# Reading an antibody interface with an HMA domain

The target is an HMA domain-containing protein from Cytophagales, possibly a single domain of the full protein. All structures and binding outcomes here are computational predictions, and none comes from an assay.

Target sequence: MSIILFVTNIQHSDLEMLGAVLGDIPGVVKWTIDLEDCDHVLRIVGNGVCSDMLQGKLNEAGFTCRRMLDS

Starting antibody Fv: VH: EVQLQQSGAELVKPGASVKLSCKASGYIFKYGNFHWVKQRPGRGLEWIGRISTRTGSTKYNLKFKSKATLTVDKPSSTAYMQLSSLTSEDSAVYYCAREDYTDESYSLYWGQGTTLTVSS VL: QAVVTQESALTTSPGETVTLTCRSSTGINPYLSEENWVQEKPRHLFTGLIGGFGSRIPGVPARFSGSLIGNKAALTITGAQTEDEAIYFCALYTNSRYVFGGGTKLTVL

The two are predicted to dock like this:
Amino acid sequence: MSIILFVTNIQHSDLEMLGAVLGDIPGVVKWTIDLEDCDHVLRIVGNGVCSDMLQGKLNEAGFTCRRMLDS
Amino acid sequence: EVQLQQSGAELVKPGASVKLSCKASGYIFKYGNFHWVKQRPGRGLEWIGRISTRTGSTKYNLKFKSKATLTVDKPSSTAYMQLSSLTSEDSAVYYCAREDYTDESYSLYWGQGTTLTVSS
Amino acid sequence: QAVVTQESALTTSPGETVTLTCRSSTGINPYLSEENWVQEKPRHLFTGLIGGFGSRIPGVPARFSGSLIGNKAALTITGAQTEDEAIYFCALYTNSRYVFGGGTKLTVL
């Protein structure tokens, strides 16, 4: 399993749609988001999930996101 | 994998300040948060705040906002907590904990605690 | 703001399965909040058990598991052992902040 972190523009009002988008992606096990500070960091636990594919799916759904550059 | 080593016990007088440290060692991912927790007998655990190792940004429990100041030294992977204007209410064991992320796992590590005694 | 409530004490026997619970006064949103569990043994020996995403901390025995059940976080010990007698703290993690419960004293007789 891997953990993938994105900096996003996701808001509290987006959570239902975000859940639907991520729920349709095979291999996404769990996720949470920190909405309190400006980075709105999305944390995703995946099994066999590619970060580029995740970012593409999120961008297609209208979310601005970029991978955190820590690894 | 990650070990947190906290600084030794402190005995200080009321009104002073103290700076506690928490050094992370082992395999460390660059992004993570250091958290600080206060424990007094019969009072349970109180979250003090956290600092991001990526950005240096802080979040504080409102109760501790004017008591604690969190800093981090990224090259040494060492977090610091300064406690100011010490009173007997600050006598406690203080823990640090670190969230750490890798491509293989998420982990939360705890330090061994630092005992602070504020005595006249 | 949130108040996290735990059972004050529970008693079990060796080999039994016991579940400790953790309730938030504001509920637990699985998209915003994660449960953490910490064990305290005598002389302030703290051991993290369950970290973010319900994951066991490295070195924690497999009999410990964390979960969300409805609006509660749960720590399950499958096949309790006498050395599991301790105080167990729940911590809810939301927006990079922790809120601790009051702790549950587990007795294993």
């Amino acid at each position: 399993m891997s953990i993938i972190l994105f900096v996003t523009n996701i808001q509290h009002s987006d959570l239902e749609m975000l859940g639907a988008v991520l729920g349709d992606i095979p291999g996404v096990v769990k996720w949470t988001i920190d909405l309190e500070d400006c980075d709105h960091v999305l944390r995703i636990v995946g099994n066999g999930v590619c970060s580029d594919m995740l970012q593409g799916k999120l961008n297609e759904a209208g979310f601005t996101c970029r991978r955190m550059l820590d690894s | 994998e990650v070990q947190l080593q906290q600084s030794g016990a402190e005995l200080v007088k009321p009104g002073a300040s103290v700076k506690l440290s928490c050094k992370a060692s082992g395999y460390i991912f660059k992004y993570g948060n250091f958290h600080w927790v206060k424990q007094r007998p019969g009072r349970g655990l109180e979250w003090i705040g956290r600092i991001s190792t990526r950005t240096g940004s802080t979040k504080y429990n409102l109760k501790f906002k004017s008591k604690a100041t969190l800093t981090v030294d990224k090259p040494s992977s060492t977090a610091y907590m300064q406690l100011s204007s010490l009173t007997s209410e600050d006598s406690a064991v203080y823990y640090c904990a670190r969230e750490d992320y890798t491509d293989e796992s998420y982990s939360l590590y705890w330090g061994q605690g630092t005992t602070l005694t504020v005595s006249s | 703001q949130a108040v996290v409530t735990q059972e004050s004490a529970l008693t079990t026997s060796p080999g039994e399965t016991v579940t400790l619970t953790c309730r938030s006064s504001t509920g637990i949103n699985p998209y915003l909040s994660e449960e953490n569990w910490v064990q305290e043994k005598p002389r302030h020996l703290f051991t993290g058990l369950i970290g973010g995403f319900g994951s066991r901390i490295p070195g924690v025995p497999a009999r410990f598991s964390g979960s969300l059940i409805g609006n509660k976080a749960a720590l399950t010990i499958t096949g309790a052992q006498t050395e599991d007698e301790a105080i167990y703290f729940c911590a809810l993690y939301t927006n990079s902040r922790y809120v601790f419960g009051g702790g549950t004293k587990l007795t294993v007789l």

HC and LC mark the binder's heavy and light chains, each numbered sequentially. Residues without either label belong to the target.

The starting design lies across the target's strands and an acidic loop. LC Y31, LC E34 and LC F53 meet the strand around W31 and T32, while LC N95, LC S96 and LC R97 continue along D34 to E36. HC R50 and HC K59 form salt bridges with the acidic loop, HC Y31 and HC R54 rest on M68, and CDR-H3 reaches I3, L5 and R67. Each round is compared with the baseline, the best design so far.

## Round 1: LC S96G

Problem: LC S96, in CDR-L3, hydrogen-bonds to D34. Would the LC S96G variant be a stronger or a weaker candidate for binding?

Solution: Weaker, the prediction suggests, with no reliable pose. Glycine lacks the hydroxyl and makes the loop more flexible, either of which could loosen the hold on D34. The baseline stays.

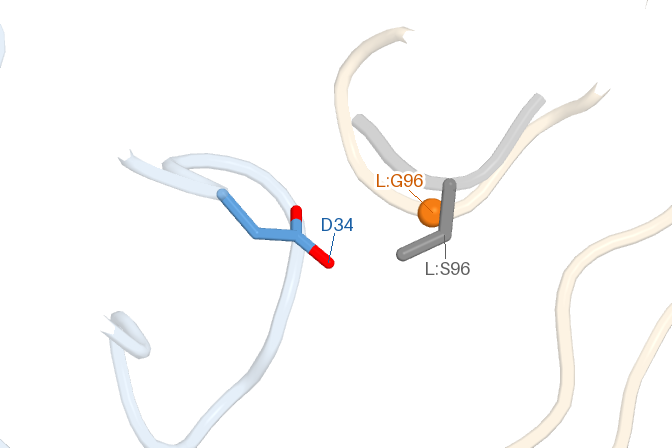
LC S96G beside D34, with the old side chain gray, the new one orange and target residues blue. Throughout, dashed lines are the polar contacts of just the one model drawn; the text counts only contacts that most of the models share.

## Round 2: LC Y93R

Problem: LC Y93, in CDR-L3, only grazes R43. Give a verdict on LC Y93R: tighter, looser or the same binding?

Solution: Tighter, as modelled, and this becomes the baseline. The arginine makes no steady target contact, so the benefit may be indirect. HC R54 gains a salt bridge with D37, and HC Y101 and HC D103 gain backbone hydrogen bonds to R43, although HC D103 loses its salt bridge with R67.

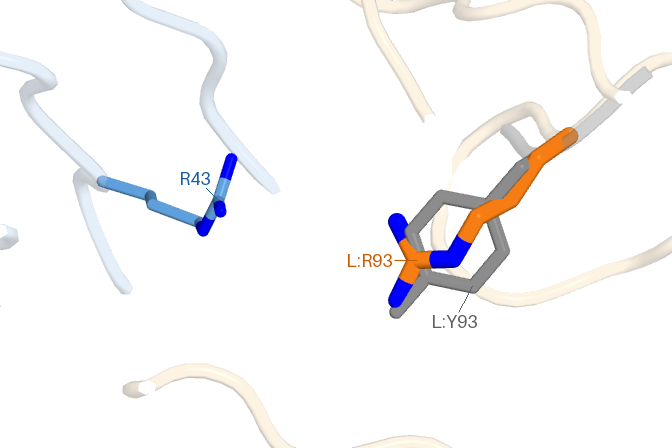
LC Y93R with target R43.

## Round 3: HC R54F + HC K59D

Problem: In CDR-H2, HC R54 pairs with D37 and D39 and rests on M68, while HC K59 pairs with D34 and E36. True or false: HC R54F + HC K59D strengthens binding.

Solution: False; predicted binding weakens and the placement becomes uncertain. Removing two positive charges and adding a negative one probably suits this acidic stretch poorly, though the two effects cannot be separated. The pair is dropped.

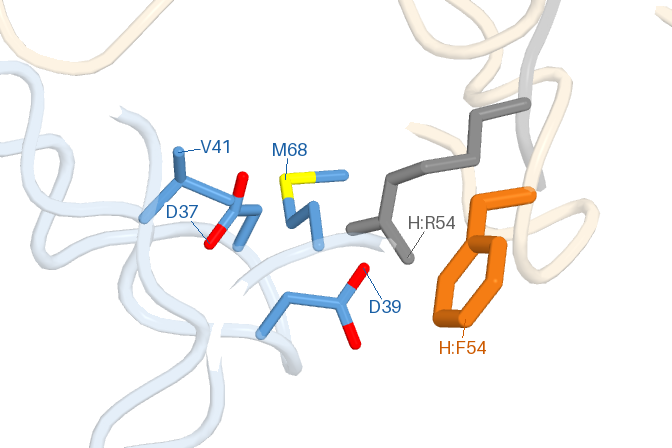
HC R54F with D37, D39, V41 and M68.

## Round 4: HC Y101R + LC Y31D

Problem: HC Y101, in CDR-H3, packs on L5 and makes a backbone hydrogen bond to R43. LC Y31, in CDR-L1, lies against L15 and W31 and bonds backbone to backbone with I33. Does HC Y101R + LC Y31D leave affinity intact?

Solution: No, predicted affinity drops sharply, and no convincing pose emerges. Both substitutions put a charge where a ring met hydrophobic surface, so either could be responsible. Neither is kept.

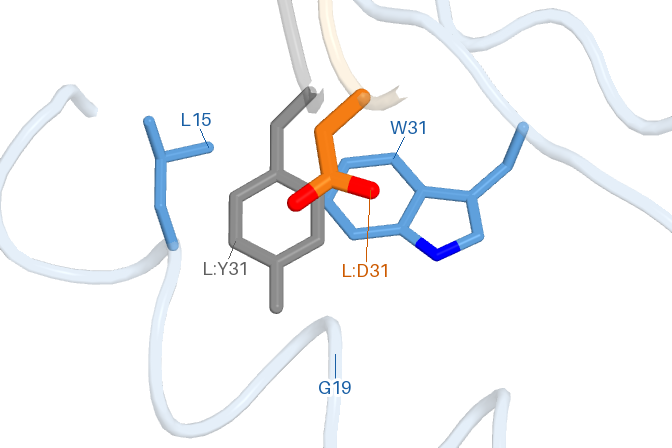
LC Y31D with L15, G19 and W31.

## Round 5: HC D103E

Problem: HC D103, in CDR-H3, makes a backbone hydrogen bond to R43. Predict the consequence of HC D103E for target engagement.

Solution: Probably stronger engagement, giving a new baseline. The longer glutamate only brushes I3, but the pose shifts. HC Y27 and HC F29 reach D70, and HC Y31 trades L69 for V7, while HC R54 lets go of D37 and M68. The gain may come from this reseating of the binder.

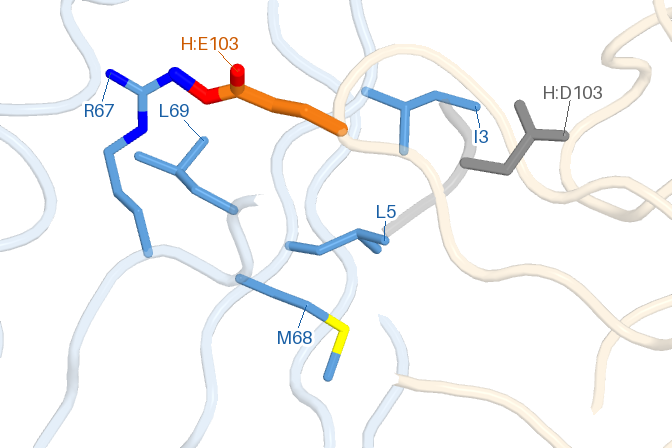
HC D103E with I3, L5, R67, M68 and L69, the old binder overlaid on the new pose.

## Round 6: HC T55Y + HC S105Q

Problem: HC T55, in CDR-H2, packs on C38, and HC S105, in CDR-H3, skims I3. Does HC T55Y + HC S105Q outperform the baseline at binding?

Solution: No, it is predicted to underperform and is set aside. The tyrosine keeps C38 and adds packing and a hydrogen bond with D39, while the glutamine finds no steady partner. These added contacts do not explain the decline.

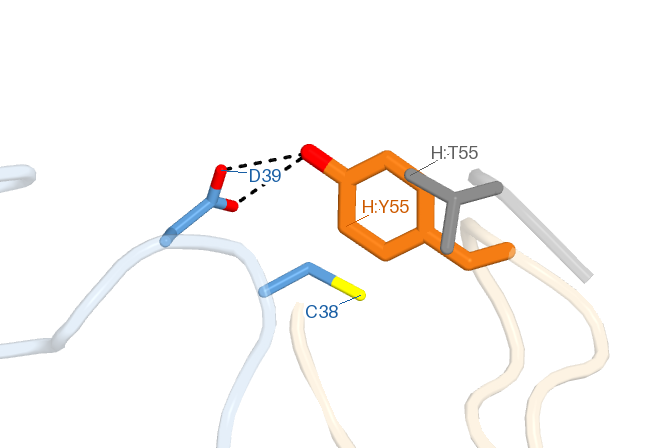
HC T55Y with C38 and D39.

## Round 7: LC F53S

Problem: LC F53, in CDR-L2, covers K30, W31, T32, R43 and V45. Would LC F53S make a stronger or a weaker candidate?

Solution: Weaker, by prediction, so phenylalanine stays. Serine hardly reaches K30, R43 and V45, and LC E34 stops packing on R43. A small polar side chain apparently cannot replace a broad ring on this face of the sheet.

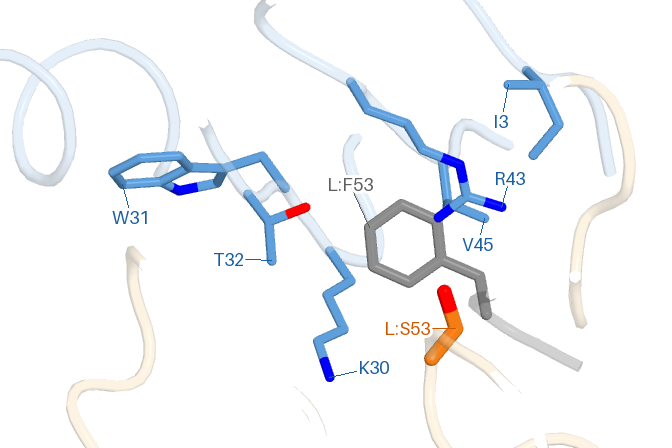
LC F53S with I3, K30, W31, T32, R43 and V45.

## Round 8: LC Y31V + LC E34M

Problem: In CDR-L1, LC Y31 contacts W31 and the I33 backbone, while LC E34 hydrogen-bonds to T32 and forms a salt bridge with R43. Is binding with LC Y31V + LC E34M tighter, looser or the same?

Solution: Much looser in the model, with no dependable pose. Valine offers less surface to W31, and methionine cannot form the salt bridge. Either loss may matter, and the baseline stands.

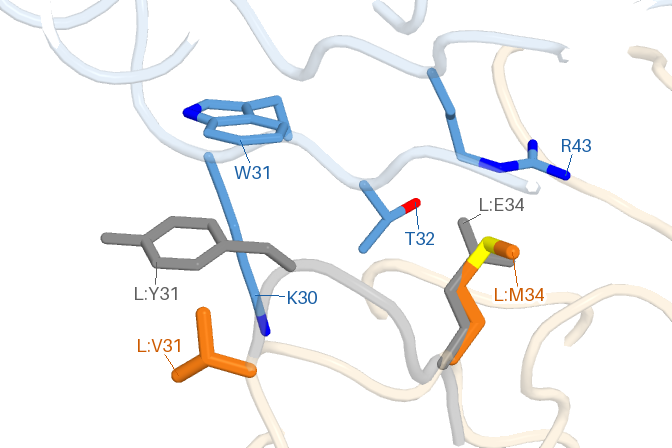
LC Y31V + LC E34M with K30, W31, T32 and R43, the variant overlaid on the earlier pose.

## Round 9: LC S33R

Problem: LC S33, in CDR-L1, lightly touches T32. True or false: LC S33R strengthens binding.

Solution: False; computed binding is far weaker, and the binder cannot be placed with confidence. A long, positive side chain may crowd this spot or be repelled by nearby K30. Serine stays.

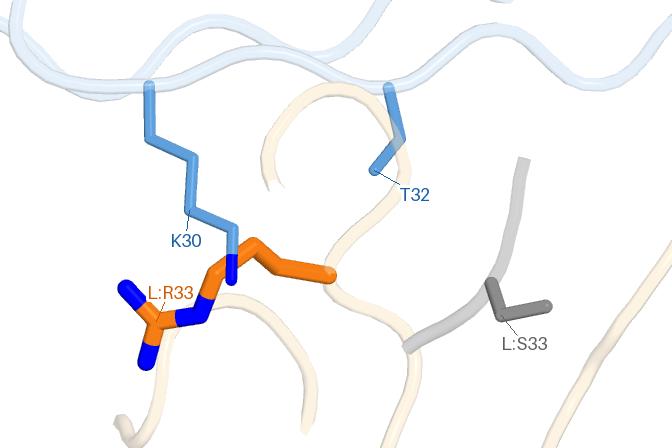
LC S33R with K30 and T32, the variant overlaid on the earlier pose.

## Round 10: LC N95R

Problem: LC N95, in CDR-L3, hydrogen-bonds to the L35 backbone and nestles against L35 and E36. Does LC N95R leave affinity intact?

Solution: No, predicted affinity falls steeply and the pose is unresolved. Despite the acidic neighbors, the site seems to favor a compact amide that fits the backbone over a long positive side chain. The substitution is dropped.

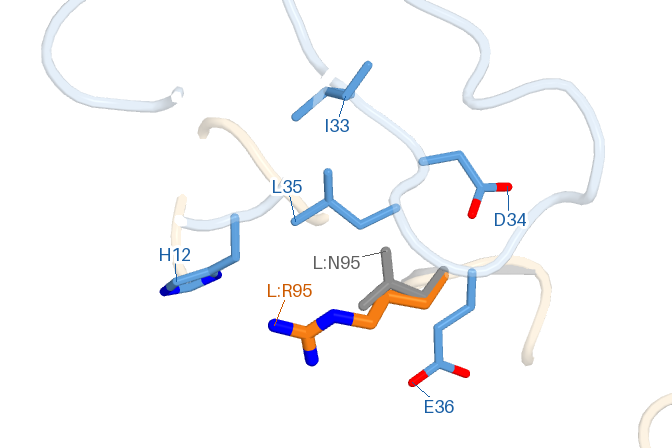
LC N95R with H12, I33, D34, L35 and E36.

## Round 11: LC Y31L

Problem: LC Y31 rests on W31 and pairs with the I33 backbone. Predict the consequence of LC Y31L alone for engagement.

Solution: Probably far weaker engagement, with no trustworthy pose. This round isolates the position and suggests that hydrophobicity alone is not enough. Tyrosine's flat shape, its hydroxyl or both may matter, and it stays.

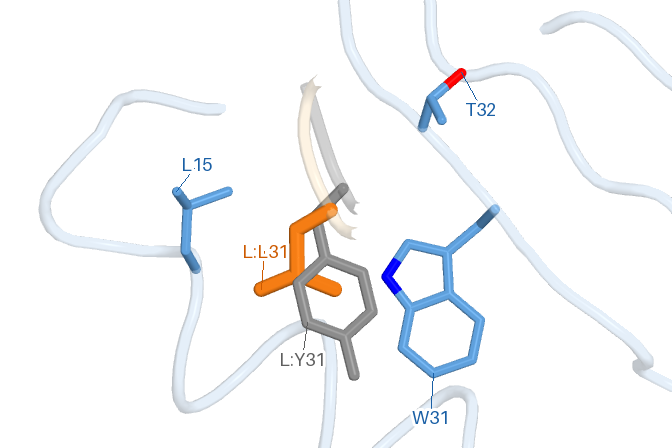
LC Y31L with L15, W31 and T32.

## Round 12: HC I28T + HC F29S

Problem: In CDR-H1, HC I28 has no steady target contact and HC F29 packs on D70. Does HC I28T + HC F29S outperform the baseline?

Solution: No, it underperforms in the prediction and is not kept. The threonine makes a backbone hydrogen bond to S71, which the serine just grazes. HC Y27 loses D70, and HC Y31 leaves V7 and D39 for L69. Losing the ring may unsettle the loop, though neither substitution is tested alone.

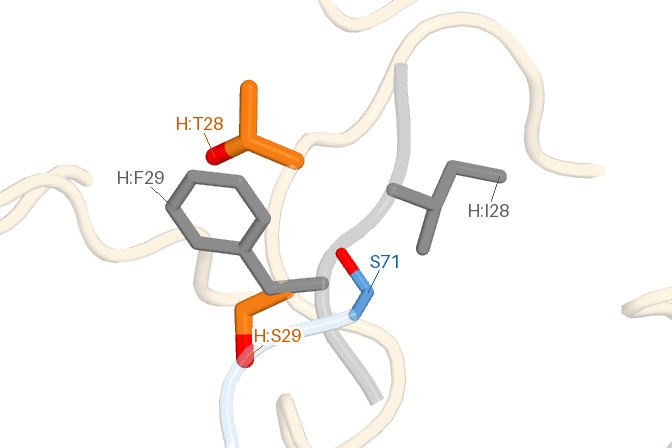
HC I28T + HC F29S with S71, the old binder overlaid on the new pose.

## Round 13: LC G51N

Problem: LC G51, a framework residue, makes only glancing contact with R43. Would LC G51N be a stronger or a weaker candidate?

Solution: Neither; predicted binding is about equivalent, so the baseline holds. The asparagine has no steady partner. HC K59 gains salt bridges with D34 and E36 while HC Y31 loses V7, D39 and R66, changes that may cancel.

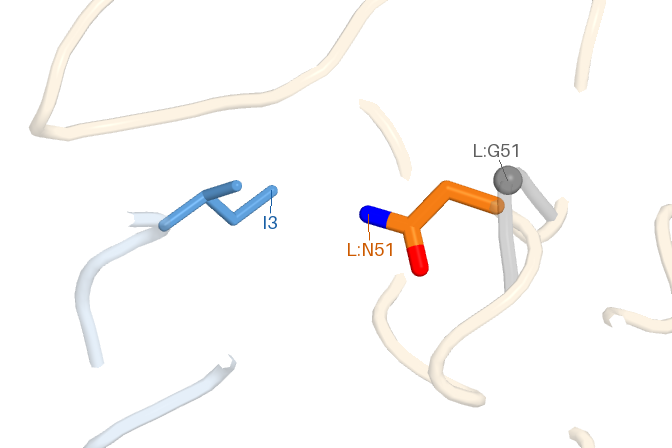
LC G51N with I3, the old binder overlaid on the new pose.

## Round 14: HC F29W + HC T55I

Problem: HC F29 lies against D70, and HC T55 against C38. Give a verdict on HC F29W + HC T55I: tighter, looser or the same?

Solution: Tighter, as computed, and both enter the baseline. Each keeps its partner. The larger ring may cover D70 better, and isoleucine may suit the fairly nonpolar C38, but the credit cannot be divided.

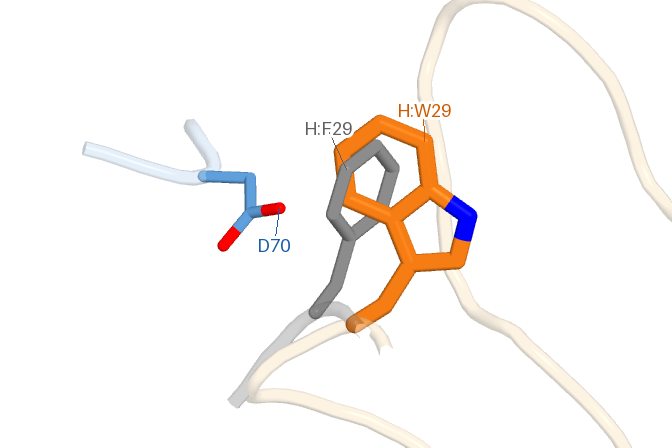
HC F29W with D70.

## Round 15: LC Y31F + LC S33N

Problem: LC Y31 holds W31 and the I33 backbone, and LC S33 brushes T32. True or false: LC Y31F + LC S33N strengthens binding.

Solution: False; predicted binding is much weaker, and the pair is discarded. Both new residues keep the old contacts, which leaves the drop unexplained. The missing hydroxyl could matter, as could extra bulk at LC position 33, where arginine also fares badly.

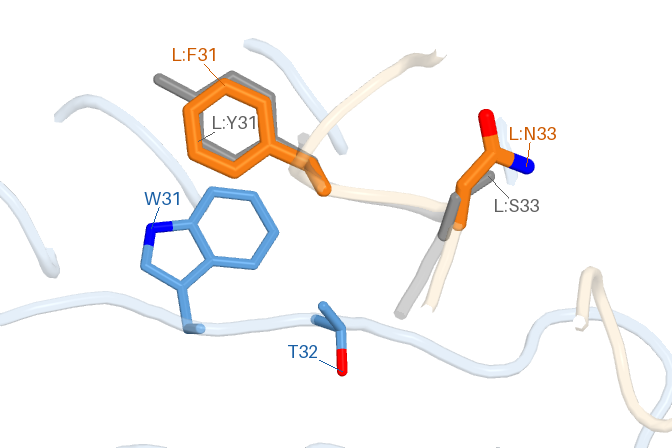
LC Y31F + LC S33N with W31 and T32.

## Round 16: HC K30S + LC S55W

Problem: HC K30, in CDR-H1, scarcely meets D70, and LC S55, in CDR-L2, scarcely meets I3. Does HC K30S + LC S55W leave affinity intact?

Solution: Predicted affinity actually increases, and this becomes the baseline. The serine hydrogen-bonds to D70 through backbone and side chain, and the tryptophan spreads over M1, S2 and I3. Both turn marginal contacts into substantial ones, so either or both may help.

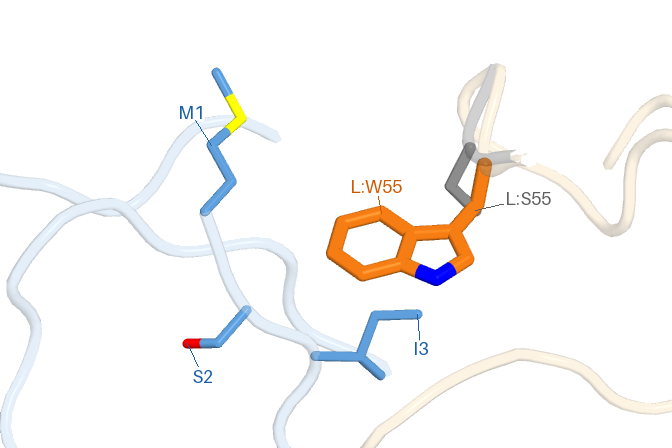
LC S55W with M1, S2 and I3.

## Round 17: HC R54Y

Problem: HC R54 now forms a salt bridge with D39. Predict the consequence of HC R54Y for engagement.

Solution: Probably much weaker engagement, so arginine stays. Tyrosine hardly touches D39, and HC Y31 loses V7, D39 and R66. In line with round 3, an aromatic ring seems a poor replacement for positive charge here.

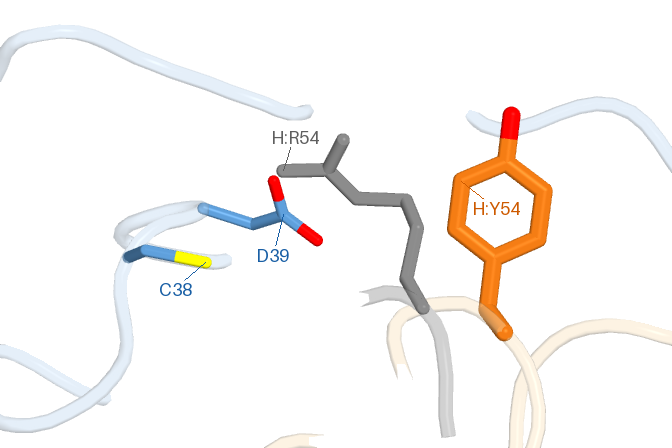
HC R54Y with C38 and D39.

## The final design

The best design comes from round 16 and carries HC F29W + HC K30S + HC T55I + HC D103E + LC S55W + LC Y93R. It is predicted to bind far better than the start, with a confidently modelled interface. In this complex, HC E103 packs on L5 and forms a salt bridge with R67. LC R93 pairs with D34, although it also sits near the like-charged R43.

Final sequence: VH: EVQLQQSGAELVKPGASVKLSCKASGYIWSYGNFHWVKQRPGRGLEWIGRISTRIGSTKYNLKFKSKATLTVDKPSSTAYMQLSSLTSEDSAVYYCAREDYTEESYSLYWGQGTTLTVSS VL: QAVVTQESALTTSPGETVTLTCRSSTGINPYLSEENWVQEKPRHLFTGLIGGFGWRIPGVPARFSGSLIGNKAALTITGAQTEDEAIYFCALRTNSRYVFGGGTKLTVL

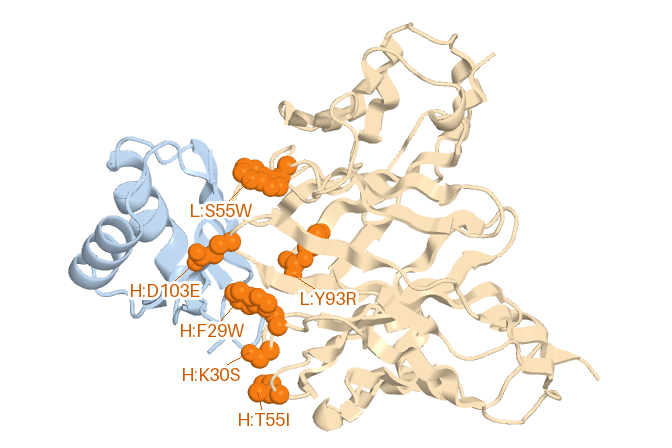
The final complex, with the target pale blue, the binder pale orange and side chains that differ from the start as orange spheres.

## What this target wants

Along the strand from K30 to D34, the predictions favor tyrosine at LC 31 against W31, a broad ring at LC 53 and a small serine at LC 33. LC E34 supplies an acidic partner for R43, though it is never changed alone.

Around the acidic stretch from D34 to D39, they favor compact hydrogen bonders at LC N95 and LC S96, with positive charge at HC R54 and LC R93. HC K59 and LC R97 also meet E36.

At the target's two ends, the favored design has LC W55 over M1 to I3, HC E103 by R67, and HC W29 and HC S30 at D70. HC I55 adds nonpolar packing on C38. Apart from HC E103, these arrive in pairs, so their individual value is uncertain.

The predictions argue against replacing LC Y31, shrinking LC F53 or LC S96, exchanging HC R54 for a ring, and putting arginine at LC 33 or LC 95. Nearby acidic residues do not guarantee that a positive charge fits, and extra contacts do not guarantee better predicted binding.